Swaps in a minibinder against TonB

The starting design is an 83-residue minibinder modelled against the energy transducer TonB from Gemmatimonas sp.

Target sequence: MPDERPQMLNDDLPFRYPVAMYQRKVQGNVILRLFVDADGRVVPDSIRIAEPSGHAALDSAALAGASQLRFRPARLRGTPMAVVLRYPVHFRHPQGAPLPADSL

Starting design: MEPYIRQVKKIEGDKVYILVYLVDENGKEKLIKKYEVSKSELGLDEDELKNYNAVLYEFYLALRRKGLKEYFAHPKGEPEIED

Folding the sequences together gives this model.
Amino acid sequence: MPDERPQMLNDDLPFRYPVAMYQRKVQGNVILRLFVDADGRVVPDSIRIAEPSGHAALDSAALAGASQLRFRPARLRGTPMAVVLRYPVHFRHPQGAPLPADSL
Amino acid sequence: MEPYIRQVKKIEGDKVYILVYLVDENGKEKLIKKYEVSKSELGLDEDELKNYNAVLYEFYLALRRKGLKEYFAHPKGEPEIED
Repeated sequence: MPDERPQMLNDDLPFRYPVAMYQRKVQGNVILRLFVDADGRVVPDSIRIAEPSGHAALDSAALAGASQLRFRPARLRGTPMAVVLRYPVHFRHPQGAPLPADSL
Repeated sequence: MEPYIRQVKKIEGDKVYILVYLVDENGKEKLIKKYEVSKSELGLDEDELKNYNAVLYEFYLALRRKGLKEYFAHPKGEPEIED
């Protein structure tokens, strides 16, 4: 078990919200399962949807962008190590209603 | 290529922005919405400000506290390590 968590390095997220979905205010959360190696890279063949959003276009957008994520890797006592990461991708519209999972 | 929406966090001085761009089929970006809060409104330390999802969550709560009609309810979603 690492003692330092991975930390995302990207300045902006590589997920492309489809315009048709955005215009209709179709929202969703996609939980990805990613293998993040000791260099902080996502292994492309490891990318899976752990929890789909309910909308194929949003799921596809999450899969398409995931290989562009970059991390400061997880570490154990200073040594970088690979981890499997559950990564939430949020597709949200400023004027969209709260999703059921958003309730506290 | 297919057009898409891109949301970008930008921090300049004491200000934190969320910028919403429409990216057309040629890759040309057009800013369609800009949101702004101060860093003090987020209540995040400098390390937390690097965490995009943490900033997004607190940013939207700050806008709601200011009475803005636009609603970005967003669960605080931290990536989780799986054993």

Residues are the binder's unless marked as TonB's. On the first strand, I5 pairs its backbone with TonB Y17 and rests against TonB V19 and Y22. In the tail, E80 and E82 pair with TonB R86 and V84. Every structure here is predicted, and every binding outcome is computed from those structures, not measured. Each variant is made from the parent, the best design so far.

The first variant combines L22F, on the second strand against TonB V19, with F72Y, in a loop against TonB P94. In simulations, its predicted binding is about as favorable as the parent's. F22 keeps its partner and Y72 moves to TonB Q95 and G96, apparently an even trade.

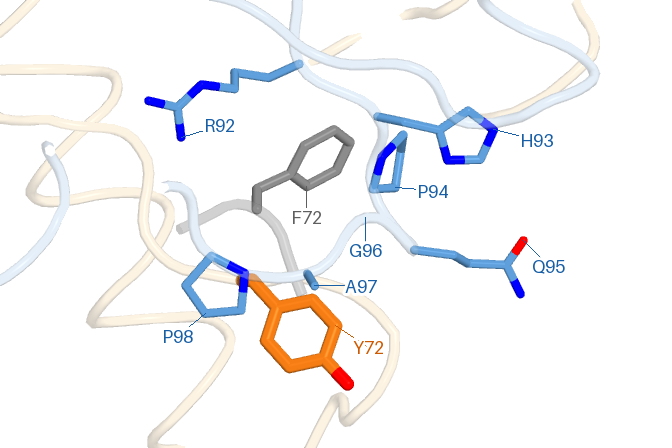
F72Y near TonB P94, Q95 and G96, with the old side chain gray, the new one orange and target residues blue. The close-ups each come from a single predicted structure, whose polar contacts are dashed; some don't hold up in repeat predictions, and the text doesn't count them.

Q7N changes a first-strand residue that grazes TonB D12 and R92, and Y71M replaces a loop ring lying on TonB P98. Honestly, the prediction looks like a step backward. The model finds no reliable pose, so contacts cannot explain the loss.

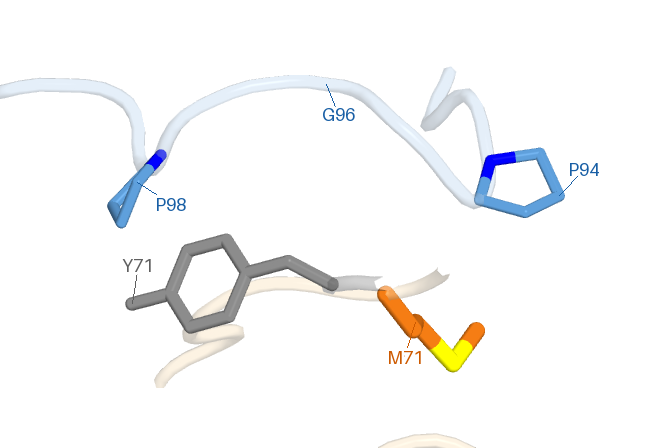
Y71M near TonB P94, G96 and P98.

Let's talk about Y4L, I5T, R6P and A73S. Y4 touches TonB R16, I5 pairs with TonB Y17, R6 salt-bridges TonB D12, and A73 hydrogen-bonds to TonB R92. The set is predicted to hurt binding badly. No dependable pose emerges. Proline lacks a backbone NH and may disrupt the first strand, though no swap is isolated.

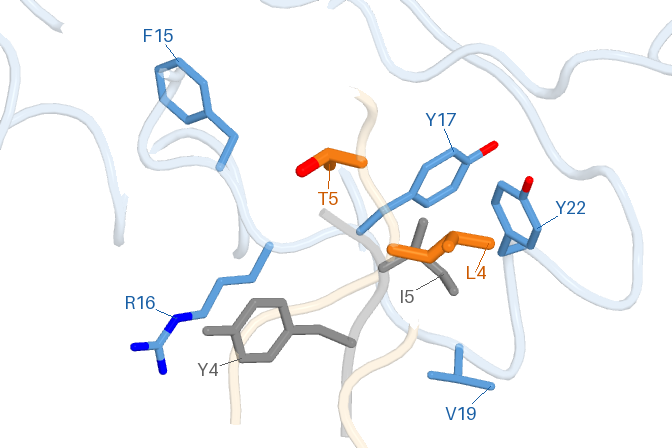
I5T and Y4L laid onto the parent's pose, near TonB R16, Y17, V19 and Y22.

N53S alters a second-helix residue that brushes TonB H90 and nearby residues, while E80K reverses a charge opposite TonB R86. The variant probably binds about equally, by the model. S53 stays peripheral and K80 keeps the backbone pairing, which seems indifferent to charge.

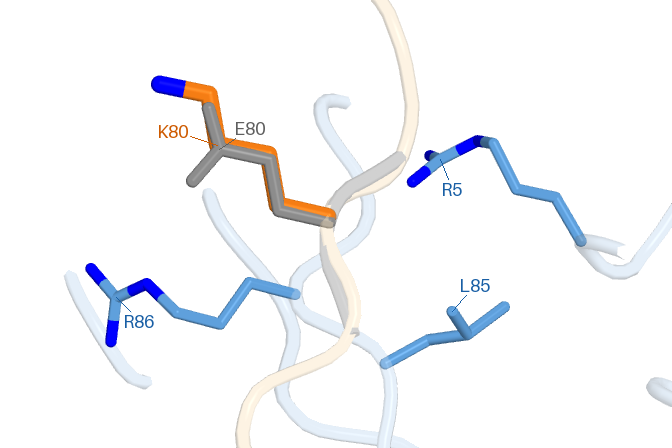
E80K near TonB R5, L85 and R86.

A73P and P75K change a loop residue and a fourth-strand residue, both contacting TonB R92. With them in place, the binder is predicted to bind more tightly, and this becomes the parent. The pose shifts: P3 pairs with TonB V19 and K33 hydrogen-bonds to TonB Y22. Neither new residue makes much contact, so the benefit may be indirect.

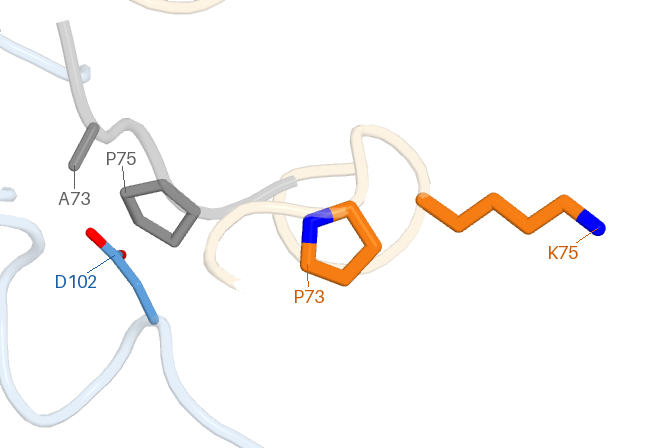
A73P and P75K near TonB D102, with the old binder laid onto the new pose.

Next come A62D, on the second helix against TonB P94, E80R, opposite TonB R86, and E82D, against TonB R33 and V84. The computed effect is unfavorable for binding. D62 loses steady contact, while the tail keeps its backbone bonds and salt bridge. A carboxylate may sit poorly against proline, but the swaps cannot be separated.

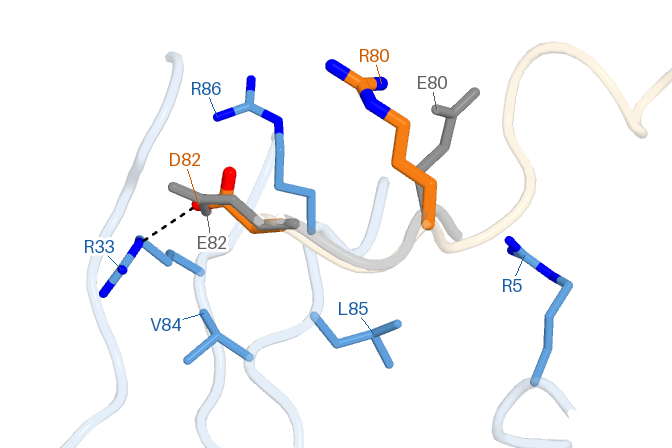
E82D and E80R near TonB R33, V84 and R86.

K9R changes a first-strand lysine that skims TonB D11. In simulations, the variant is predicted to bind about as well as the parent. R9 finds no lasting partner, so probably little is at stake in this pose.

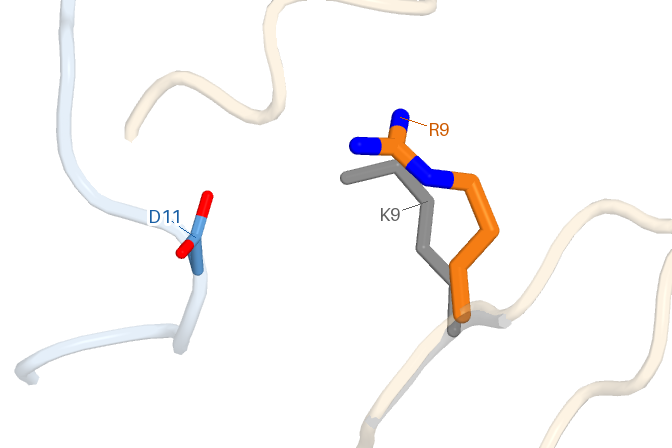
K9R near TonB D11.

E80K now comes alone, at the position paired with TonB R86. Honestly, the prediction looks like a wash. The pairing persists, again suggesting that the main chain does the work here.

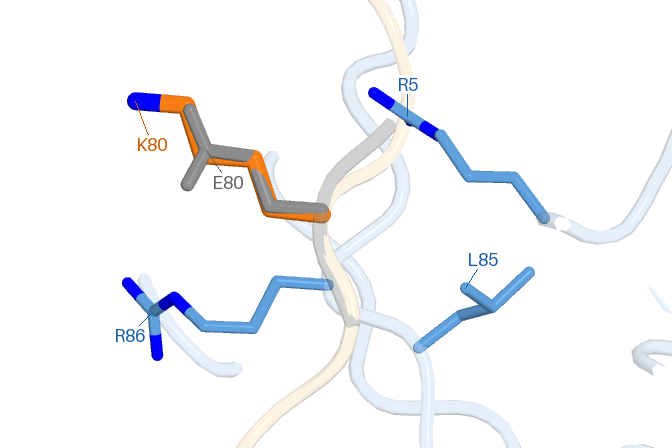
E80K beside TonB R5, L85 and R86.

Consider Q7G, which removes a side chain only glancing off TonB D12. It is predicted to help binding greatly and is carried forward. G7 itself hardly engages, but K9 hydrogen-bonds to TonB D12, N53 pairs with TonB H90 and V55 meets TonB F15, while R6 loses its salt bridge. Glycine may let the surroundings settle differently in this parent.

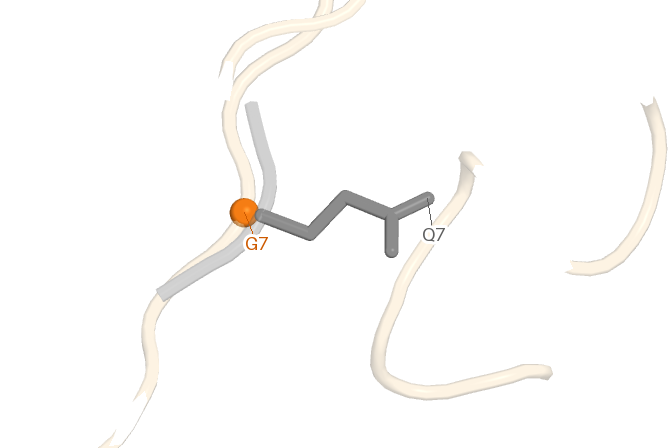
Q7G, with no target residue close enough to draw.

K33E, N53S and F59I change residues contacting TonB Y22, H90 and R92, respectively. The variant probably binds far worse, by the model. The pose shifts, E33 keeps its hydrogen bond, S53 and I59 retain only faint contact, and P3 leaves TonB V19. N53S was tolerated earlier, so either the other swaps are responsible or position 53 matters more once paired.

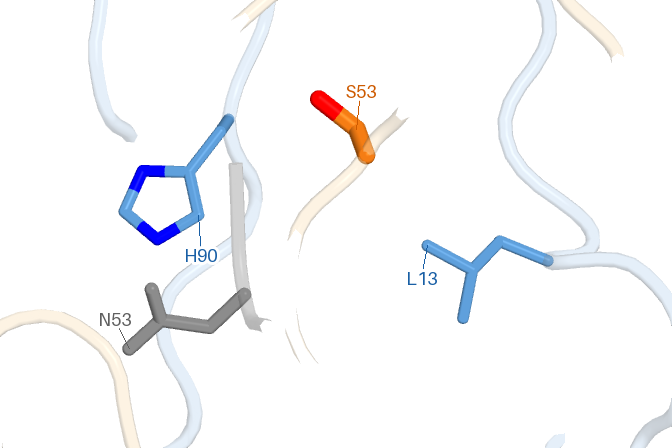
N53S near TonB L13 and H90, with the old binder laid onto the new pose.

G7Q restores the glutamine near TonB D12, alongside H74I and K76V on the fourth strand. H74 has no stable partner, and K76 reaches TonB A101 and D102. Once these swaps are made, the binder is expected to bind more tightly, giving a new parent. In a shifted pose, I74 lies against TonB L13, F15 and Y17, and V76 against TonB L13 and Y87. Q7 and K9 pair with TonB L13 and D11. Branched nonpolar side chains favor strands and plausibly suit this hydrophobic patch, though the credit belongs to the set.

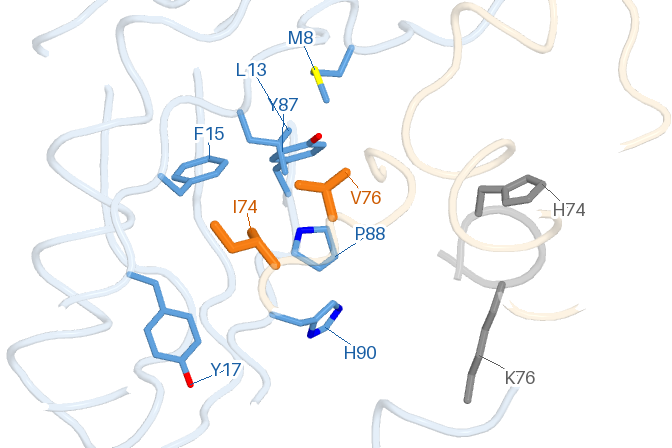
K76V and H74I near TonB L13, F15, Y17 and Y87, with the old binder laid onto the new pose.

E70A trims a loop residue touching TonB P94, I74A trims the isoleucine on that patch, and G77Y enlarges a glycine paired with TonB P88. The computed effect is strongly unfavorable. The binder repositions, A74 ends up by TonB R92, and P3 and Q7 lose their backbone pairings. Lost hydrophobic burial and crowding at position 77 are both plausible causes.

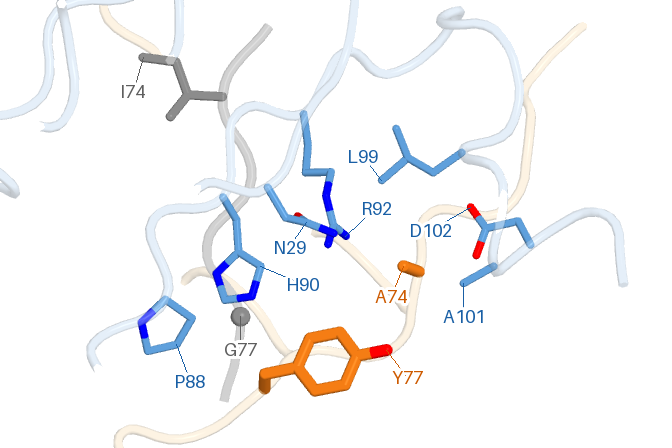
I74A and G77Y near TonB P88, H90, R92 and D102, with the old binder laid onto the new pose.

N51D, Y52N, Y60E and E78I come together. N51 touches TonB Q7, and Y52, on the second helix, covers TonB M8, D11 and L13. Y60 only brushes TonB L104, as E78 does TonB R86 and P88. In simulations, the variant is predicted to bind more favorably, and it becomes the parent. N52 hydrogen-bonds to TonB D11 and the backbone of TonB M8, L9 and N10, while E60 salt-bridges TonB R92. Contacts at D51 and I78 are unchanged. The new polar bonds may explain the gain, though none is tested alone.

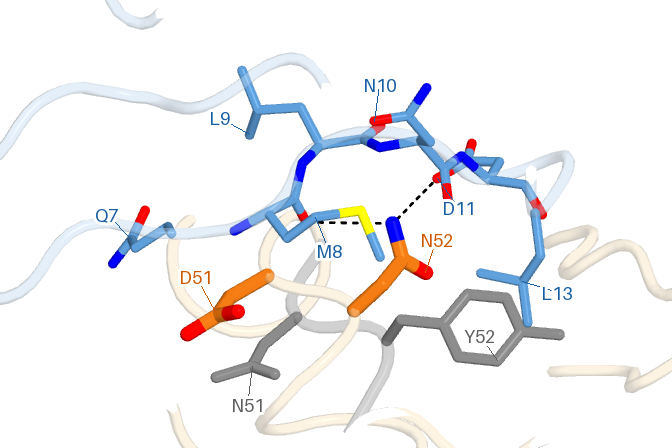
Y52N and N51D near TonB Q7, M8, L9, N10 and D11.

Q7Y changes the residue paired with TonB L13, E60L the salt-bridge partner of TonB R92, and K75E a lysine against TonB H90 and R92. Honestly, the prediction looks like a large step backward. Y7 and E75 keep their backbone pairings, but L60 and E75 both lose TonB R92, even though glutamate might have attracted it. Letting go of that arginine may be the main cost.

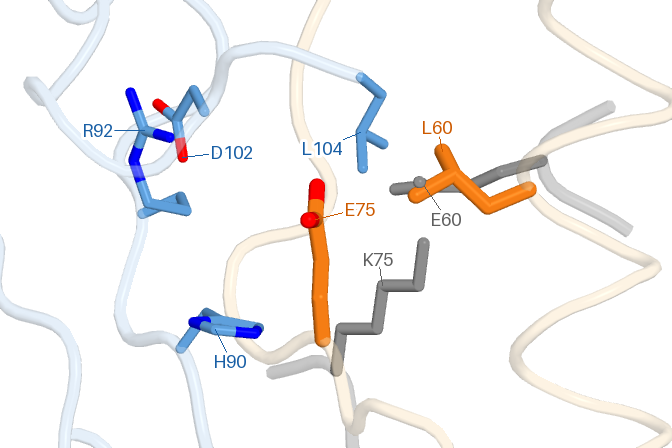
K75E and E60L near TonB H90, R92, D102 and L104.

Let's turn to K9N, where the lysine now both pairs with and salt-bridges TonB D11. It leaves predicted binding about the same. N9 keeps the backbone bond without the salt bridge, suggesting that the charge is dispensable.

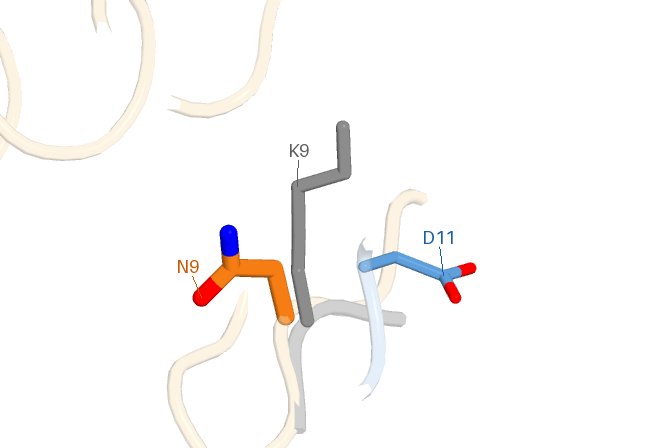
K9N near TonB D11.

N52Y and P73A restore starting residues. N52 bonds along TonB M8 to D11, and P73 now rests on TonB Y17 and Y22. The variant probably binds worse, by the model. Both positions keep their backbone pairing, but Y52 trades the other hydrogen bonds for packing, and A73 loses the tyrosines. Either loss could matter.

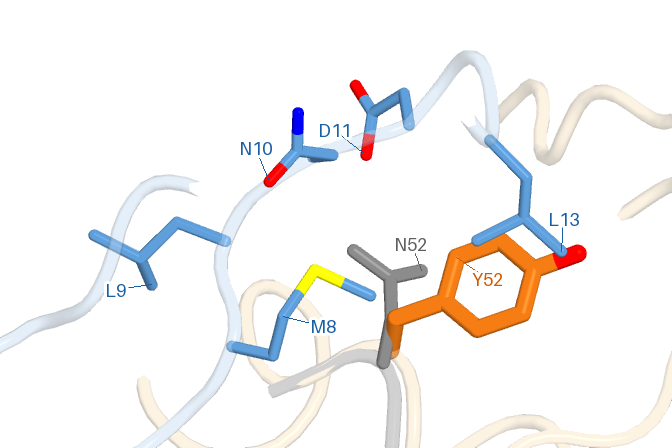
N52Y near TonB M8, L9, N10, D11 and L13.

P3R, K9M and E80I change residues paired with TonB V19, D11 and R86, and K50L changes one grazing TonB M8 and L9. With these swaps in place, the binder is predicted to bind more loosely. The pairings survive, but M9 loses its packing and salt bridge, and L22 leaves TonB V19. Since K9N tolerated losing the charge, disturbed packing seems likelier, though the contacts do not settle it.

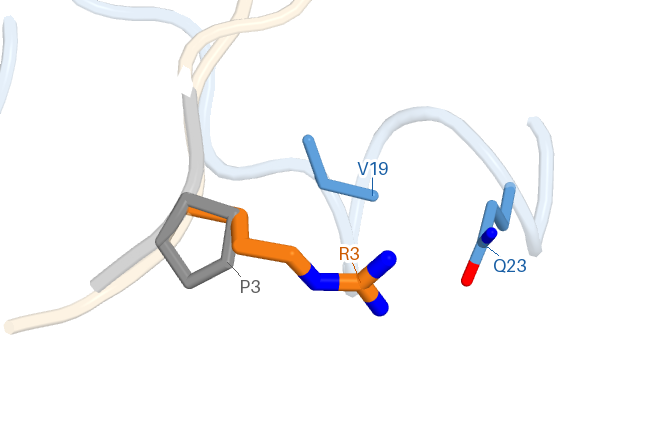
P3R near TonB V19 and Q23.

The best design overall carries N51D, Y52N, Y60E, A73P, H74I, P75K, K76V and E78I. It is predicted to bind far better than the start, with a confidently modelled interface.

Final design: MEPYIRQVKKIEGDKVYILVYLVDENGKEKLIKKYEVSKSELGLDEDELKDNNAVLYEFELALRRKGLKEYFPIKVGIPEIED

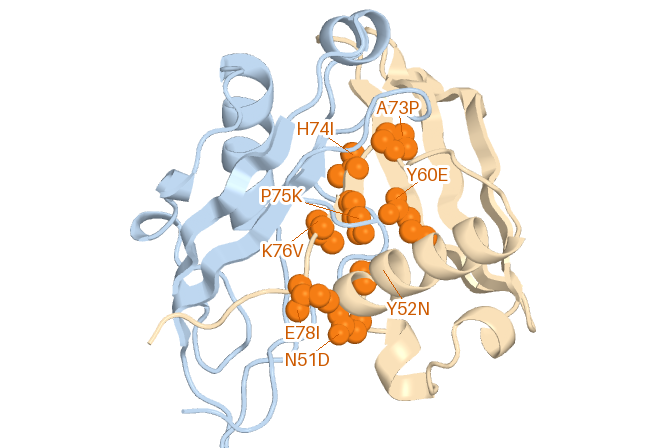
The final complex, with TonB pale blue, the binder pale orange and side chains that differ from the start as orange spheres.

The predictions favor a binder that pairs backbones with TonB along two stretches: positions 3, 5, 7 and 9 with TonB V19, Y17, L13 and D11, and positions 71 to 82 with TonB P94 back to V84. They favor nonpolar side chains, as in I5, P73, I74 and V76, over TonB L13, F15, Y17, Y22 and Y87. They also favor a small hydrogen-bonding residue at 52 and an acid at 60 facing TonB R92, although most of these preferences come from grouped swaps.

Position 9 tolerates arginine or asparagine, and 80 tolerates lysine. Position 7 depends on context, with glycine helping in one pose and glutamine pairing in another. The predictions argue against combinations that put proline in the first strand, shrink 74 while enlarging 77, return tyrosine to 52 and alanine to 73, or give up the side-chain contacts with TonB R92.